Nanobody variants against an AraC/XylS-type helix-turn-helix protein from Bacilli

The nanobody covers a surface made of a helix, the first residues of the chain and the C-terminal strand of its target, an HTH araC/xylS-type domain-containing protein from Bacilli. None of these binders has been made or assayed, so all structures and outcomes are computed.

Target sequence: MLNKMNEVMHYIENHLIDNLDLDKKVPQITGESLSQFKKIFLFISNITLLEYIRKRRLTLAAYDLRERRMKVIDVAIKYRYSSPDSFTKAFYNFHQVTPSMVYEQNIQIKSFAPIFFKQQ

Starting nanobody: QVQLQESGGGLVQAGGSLRLSCTASGRTSSIGAMGWFRQAPGKDREFVAAIIFRTGLADNAGSVKGRFTISRDNAKNTVYLQMNSLKPEDTAVYYCAARPLRRYSPSLITIYWGQGTQVTVSS

Predicted structure:
Amino acid sequence: MLNKMNEVMHYIENHLIDNLDLDKKVPQITGESLSQFKKIFLFISNITLLEYIRKRRLTLAAYDLRERRMKVIDVAIKYRYSSPDSFTKAFYNFHQVTPSMVYEQNIQIKSFAPIFFKQQ
Amino acid sequence: QVQLQESGGGLVQAGGSLRLSCTASGRTSSIGAMGWFRQAPGKDREFVAAIIFRTGLADNAGSVKGRFTISRDNAKNTVYLQMNSLKPEDTAVYYCAARPLRRYSPSLITIYWGQGTQVTVSS
Repeated sequence: MLNKMNEVMHYIENHLIDNLDLDKKVPQITGESLSQFKKIFLFISNITLLEYIRKRRLTLAAYDLRERRMKVIDVAIKYRYSSPDSFTKAFYNFHQVTPSMVYEQNIQIKSFAPIFFKQQ
Repeated sequence: QVQLQESGGGLVQAGGSLRLSCTASGRTSSIGAMGWFRQAPGKDREFVAAIIFRTGLADNAGSVKGRFTISRDNAKNTVYLQMNSLKPEDTAVYYCAARPLRRYSPSLITIYWGQGTQVTVSS
């Protein structure tokens, strides 16, 4: 079970900038429906799967702005936001700073690491 | 370290009831949630039910909805699985699981497992 869950986590991490097809991929990897997988994920990770993906995307977006010097509009497109305004709002809610501040001022950002599982 | 001990398994007729218990010991202050999984012969381990230890929020697998109820006793570091209207397809080894209250490693979450208790439902 946990090995299959880690395969899903690797798929998500490797496809964060893609259109994730979780309804197809999760059953293919785990044999469980996406709905069932979401329940297991919430139990073992204490975060919803959608919020996990959102935090991962916003973390990487901040690194692209600060470290790769990508412009705000290009980052919003890369991480599949429908508009720069929606990206700015989500980014601010997570990082408590705007994408423009990170780009222009190289300031501190939040980092949310990828999640994987082991049994003890 | 957290250790989990299941009890309450056994043989029961279809339509009957059982109550499983799982008691945690060791570093129990680090437990954030507990739950139950099951594994039938020749199948992968599947989710049954879980409860968030602090809040009491619970959820069940669709296959046991309305028949199984998870509950907690925080003072005893124990969770219970009340299993009603049991069916032969509920026959499995039932495993207790626990996850930590918070992550200390950004990349790895440890899941604690019990050794399992057998539930057999005869037709």

Numbering runs sequentially along each chain, not by an antibody scheme. At the start, the binder's framework, CDR1 and CDR2 meet the target helix at Lys39, Ile40 and Phe43, while CDR3 pairs with the target backbone from Phe116 to Gln120. Each variant is built on and compared with the template, the best design so far.

Introduce R54D and what you get is a predicted improvement in binding. In CDR2, Arg54 has no stable contact, while Asp54 grazes the target's Asn46. So light a touch explains little, though trading a positive charge for a negative one may suit this lysine-rich target. The mutation joins the template.

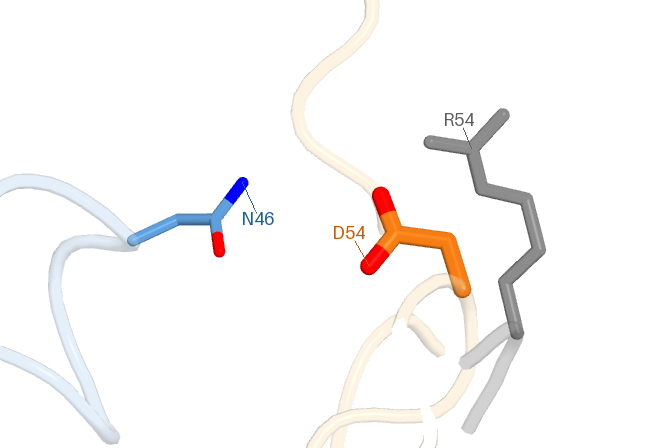
R54D beside the target's Asn46, with the old side chain gray, the new one orange and target residues blue. The close-ups each come from a single predicted structure, whose polar contacts are dashed; a bond that most other predictions lack is treated as absent in the text.

R99L + I109Y is evaluated for its effect on binding, and the computed call is strongly unfavorable. In CDR3, Arg99 hydrogen-bonds to the target's Phe43 backbone and Asn46, while Ile109 lies against the target's Ser45, Ile115 and Phe117. The variant has no reliable pose. Leucine cannot make arginine's side-chain bonds and tyrosine may be too bulky, but their effects cannot be separated.

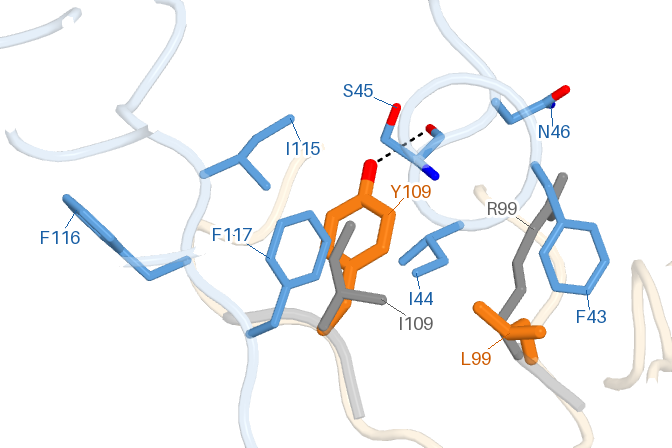
R99L + I109Y with target residues Phe43 to Asn46 and Ile115 to Phe117.

Looking at L108E + T110I, the predicted binding verdict is neutral. In CDR3, Leu108 rests on the target's Phe116, Phe117 and Lys118, whereas glutamate only brushes Phe116 and Lys118. Ile110 keeps threonine's contact with the target's Gln120 but not Lys118. Small gains by neighboring residues may offset these losses, and the template stands.

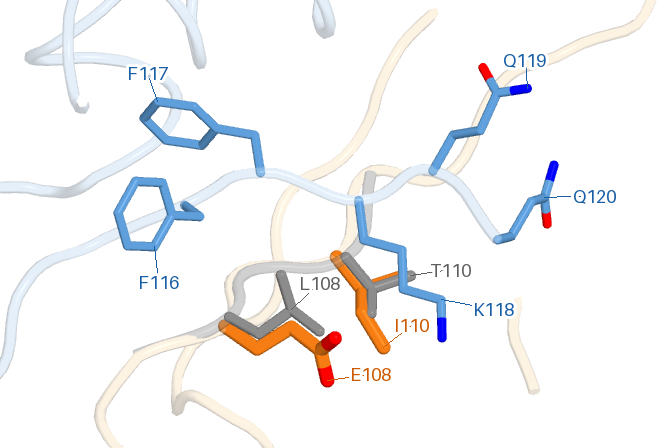
L108E + T110I with target residues Phe116 to Gln120.

Against the target, the R99Y form is predicted to perform far worse than the template. Arg99 lies along the target's Ile44 and Asn46 and supplies two hydrogen bonds, while tyrosine leaves no dependable pose. A rigid ring probably cannot replace arginine's flexible reach and hydrogen-bond donors.

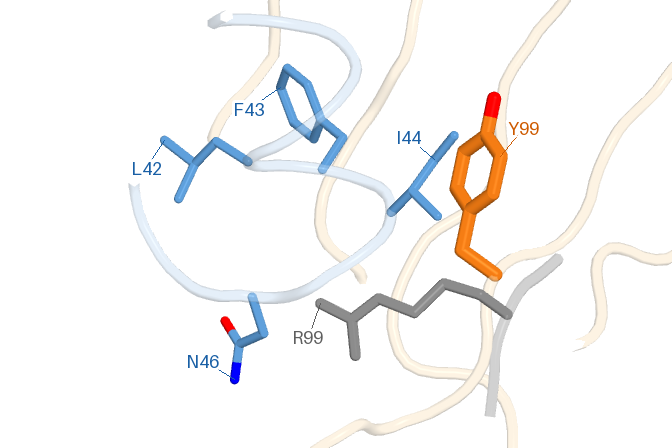
R99Y with the target's Leu42, Phe43, Ile44 and Asn46.

Think of A33G + S107G as a large upgrade to predicted binding. In CDR1, Ala33 presses on the target's Phe43; glycine hardly reaches it, and the binder's Arg99 now packs against that ring. In CDR3, Gly107 keeps serine's backbone bond to the target's Phe116 and adds one to Pro114. Extra room and backbone freedom may both help, though neither mutation can be credited alone. Both enter the template.

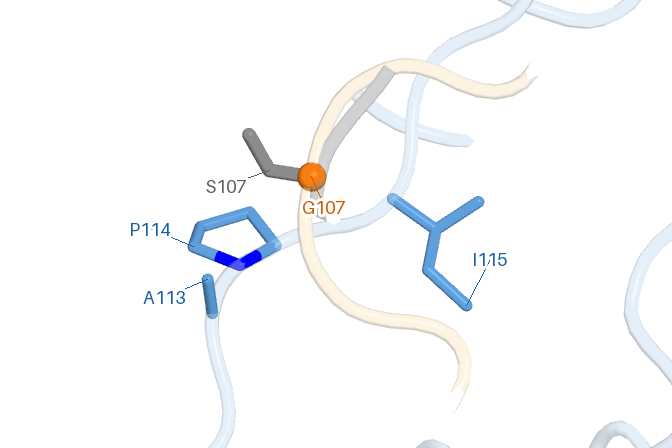
S107G with the target's Ala113, Pro114 and Ile115.

Binding affinity following I111Y + Y112T is predicted to be much lower. In CDR3, Ile111 nestles among the target's Leu2, Ile44 and Phe117. Tyrosine keeps the backbone bonds but trades Phe117 for Lys118 and Gln119, while Thr112 hydrogen-bonds to the target's Gln120 in place of ring packing. The binder's Asp44 also loses a salt bridge to the target's Lys4. Crowding at 111 is a plausible but unisolated cause.

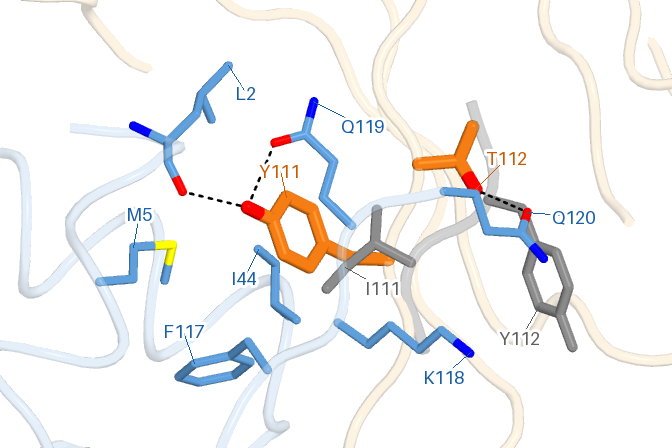
I111Y + Y112T with target residues including Leu2, Ile44, Phe117 and Gln120.

Introduce P106M + L108R and the prediction is a decline in binding. In CDR3, Pro106 sits against the target's Ala113, while methionine finds no lasting contact. Arg108 reduces leucine's packing to a light touch on the target's Phe116. Losing proline's rigidity could be responsible, as could placing a positive charge near the target's Lys118.

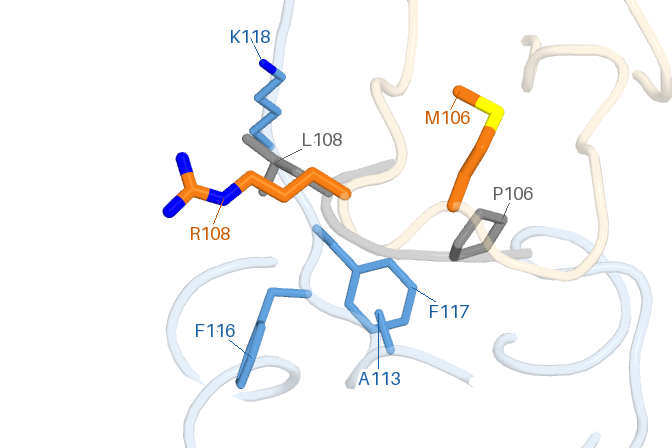
P106M + L108R with the target's Ala113 and Phe116 to Lys118.

Y104F is evaluated next, and the call on predicted binding is neutral. Tyr104 in CDR3 only skims the target's Phe112, and phenylalanine makes no consistent contact. The hydroxyl appears to contribute little, and the template keeps tyrosine.

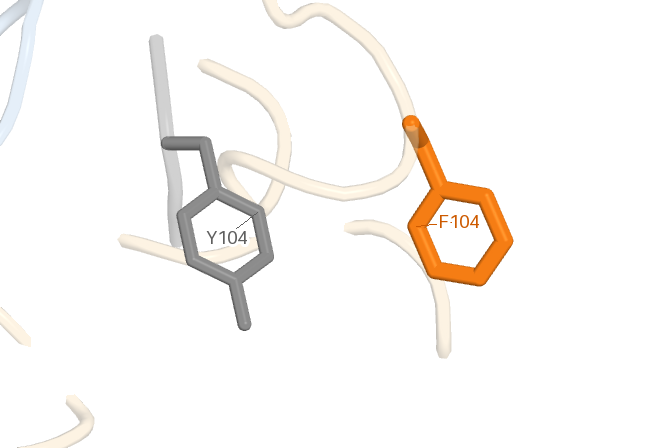
Y104F, with the old binder laid onto the new pose and no target residue close enough to draw.

Looking at Y112F, the computed binding verdict is neutral. Either ring at this CDR3 position lies against the target's Gln120, so the contact seems not to need the hydroxyl. The template is unchanged.

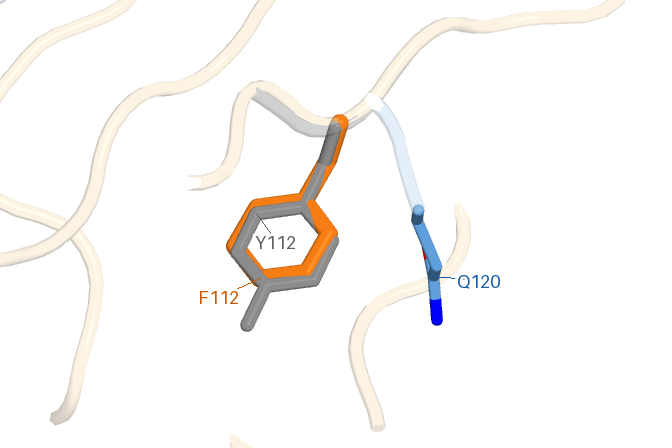
Y112F with the target's Gln120.

Against the target, the P106W + T110Y form is expected to perform far worse than the template. Tryptophan loosens proline's contact with the target's Ala113, while Tyr110 retains threonine's contacts with the target's Lys118 and Gln120. The salt bridge from binder Asp44 to target Lys4 disappears. Two large rings may strain CDR3, but the contacts do not fully explain so large a drop.

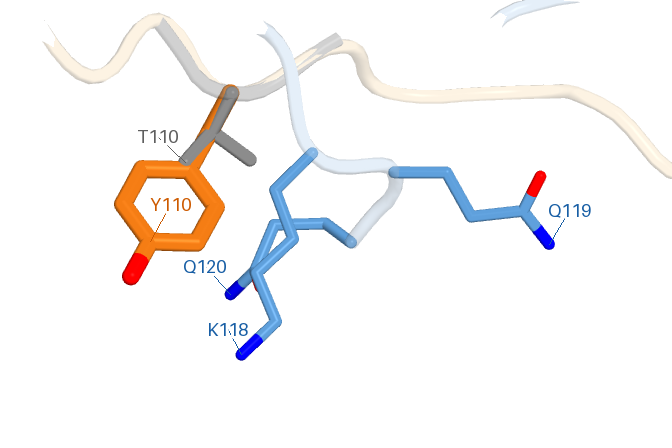
T110Y with the target's Lys118, Gln119 and Gln120.

Think of G35N as a major downgrade to modelled binding. Gly35 in CDR1 just reaches the target's Phe43, and with asparagine no trustworthy pose emerges. A polar side chain here probably takes up space that the target's ring needs.

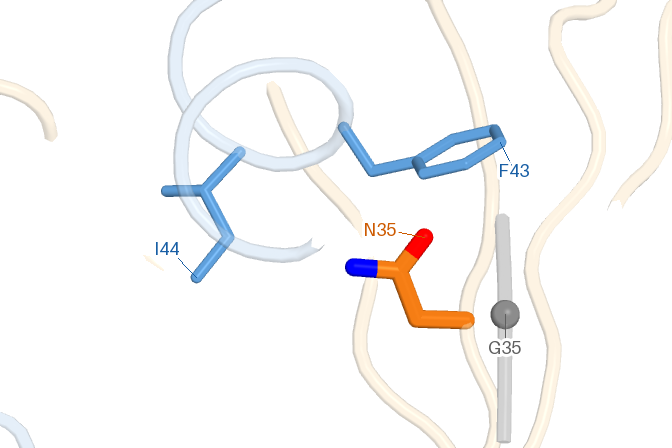
G35N with the target's Phe43 and Ile44.

Predicted affinity following L108I turns out essentially unchanged. Isoleucine keeps contact with the target's Lys118 but gives up Phe116 and Phe117. As with the glutamate variant, leucine's packing on those rings looks dispensable, though it stays in the template.

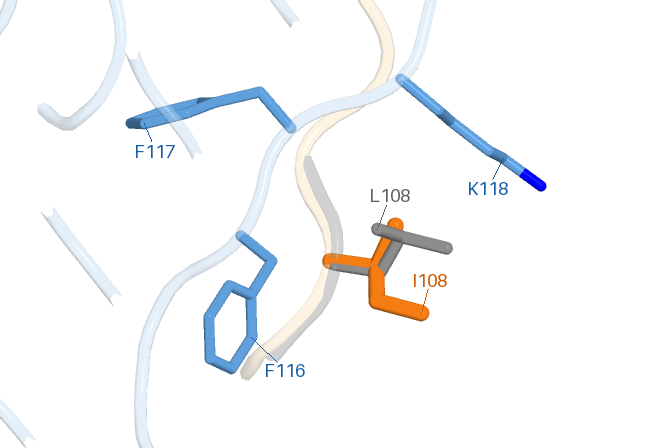
L108I with the target's Phe116, Phe117 and Lys118.

Introduce R102L and what you get is better predicted binding. In CDR3, Arg102 has a backbone-mediated hydrogen bond with the target's Asn46, while leucine settles against the target's Ser45. The binder's Ser105 gains packing on the target's Phe112 and a hydrogen bond to the Ala113 backbone. A shorter, uncharged side chain may let the loop sit closer. The mutation is carried forward.

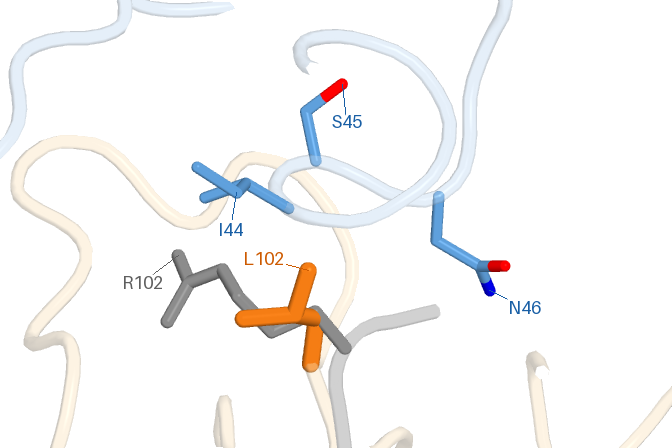
R102L with the target's Ile44, Ser45 and Asn46.

R99Y is evaluated on the template containing Leu102, and the computed call on binding is strongly unfavorable. Tyrosine lies against the target's Phe43 and Ile44 but lacks both of arginine's hydrogen bonds. The binder's Phe37 also loses the target's Ile40 and Phe43. This suggests that packing alone is not enough at 99.

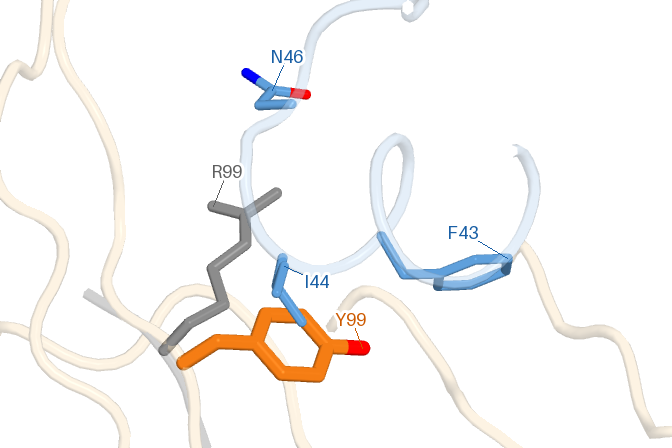
R99Y with the target's Phe43, Ile44 and Asn46.

Looking at G33D + L57D, the predicted binding verdict is unfavorable. Asp33 touches the target's Phe43 more than glycine does, but the binder's Arg99 loses its packing there. In CDR2, Asp57 gives up leucine's faint contact with the target's Leu42. Either carboxylate could be a poor match for its nonpolar neighbor.

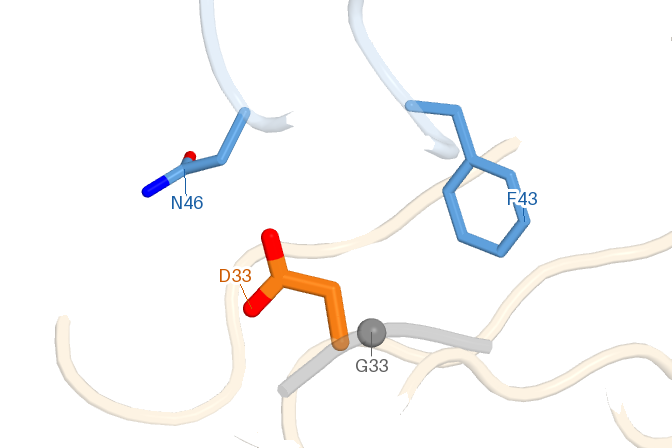
G33D with the target's Phe43 and Asn46.

Against the target, the L57Y + Y104L form is predicted to perform on a par with the template. Tyr57 makes fuller contact with the target's Leu42, while Leu104 weakens the packing that Tyr104 now has on the target's Phe112. The two may cancel, and neither is kept.

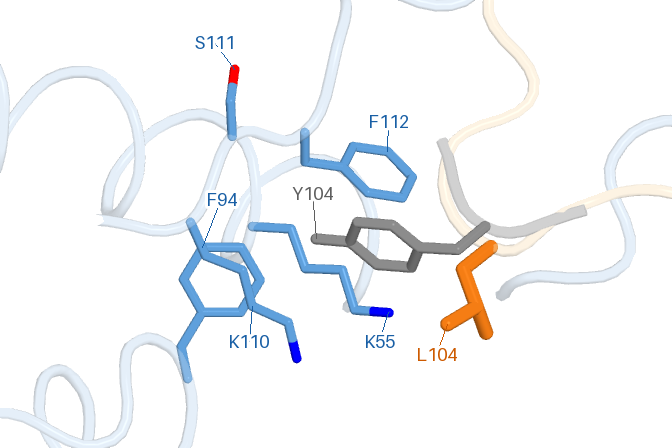
Y104L with target residues including Phe94, Ser111 and Phe112.

Think of G33N as a steep downgrade to predicted binding. Where glycine hardly meets the target, asparagine packs against its Phe43 and hydrogen-bonds to that residue's backbone and to Asn46. The binder's Arg99, however, loses its packing on Phe43. The added bonds apparently fail to repay the crowding at this site.

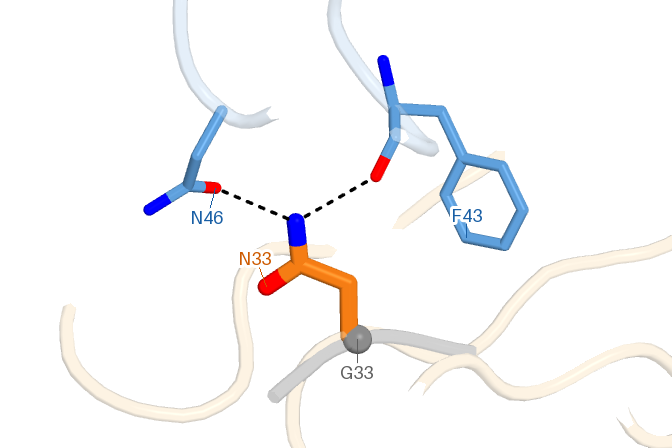
G33N with the target's Phe43 and Asn46.

Binding affinity following G33L + M34Q is computed to be lower. Leu33 adds packing on the target's Phe43, while Gln34, also in CDR1, loses methionine's slight contact with it. The binder's Phe37 comes away from the target's Ile40 and Phe43. Bulk at 33 may shift the helix contact, though glutamine could also disturb the nanobody's core.

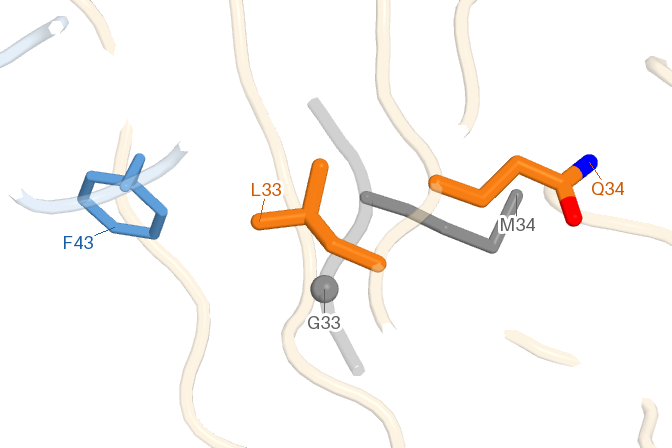
G33L + M34Q with the target's Phe43.

The best design overall carries A33G + R54D + R102L + S107G. Its predicted binding is far better than that of the starting nanobody, and its interface is modelled with confidence.

Final nanobody: QVQLQESGGGLVQAGGSLRLSCTASGRTSSIGGMGWFRQAPGKDREFVAAIIFDTGLADNAGSVKGRFTISRDNAKNTVYLQMNSLKPEDTAVYYCAARPLLRYSPGLITIYWGQGTQVTVSS

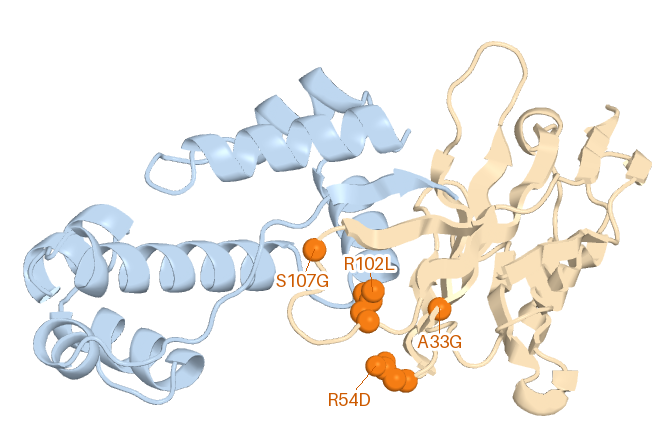
The final complex, with the target pale blue, the binder pale orange and side chains that differ from the start as orange spheres.

The predictions favor a binder that leaves room for the target's Phe43. That means glycine at binder positions 33 and 35, with Phe37 and Ala50 against the ring and Arg99 hydrogen-bonding to the target's Phe43 backbone and Asn46. The binder's Phe47 and Asp59, never varied, add packing and a salt bridge at the target's Lys39.

Along the target's C-terminal strand, the predictions favor backbone pairing through binder Gly107, Ile109 and Ile111, with the isoleucines filling nonpolar space and Pro106 preceding them. Aspartate at 54 and leucine at 102 are preferred to arginine, while binder positions 57, 104, 108 and 112 tolerate some substitutions. Avoid replacing Arg99 or adding bulk at 33 and 35. Large rings at 106 and 109 to 111 also look risky, although each appears only in a double mutant.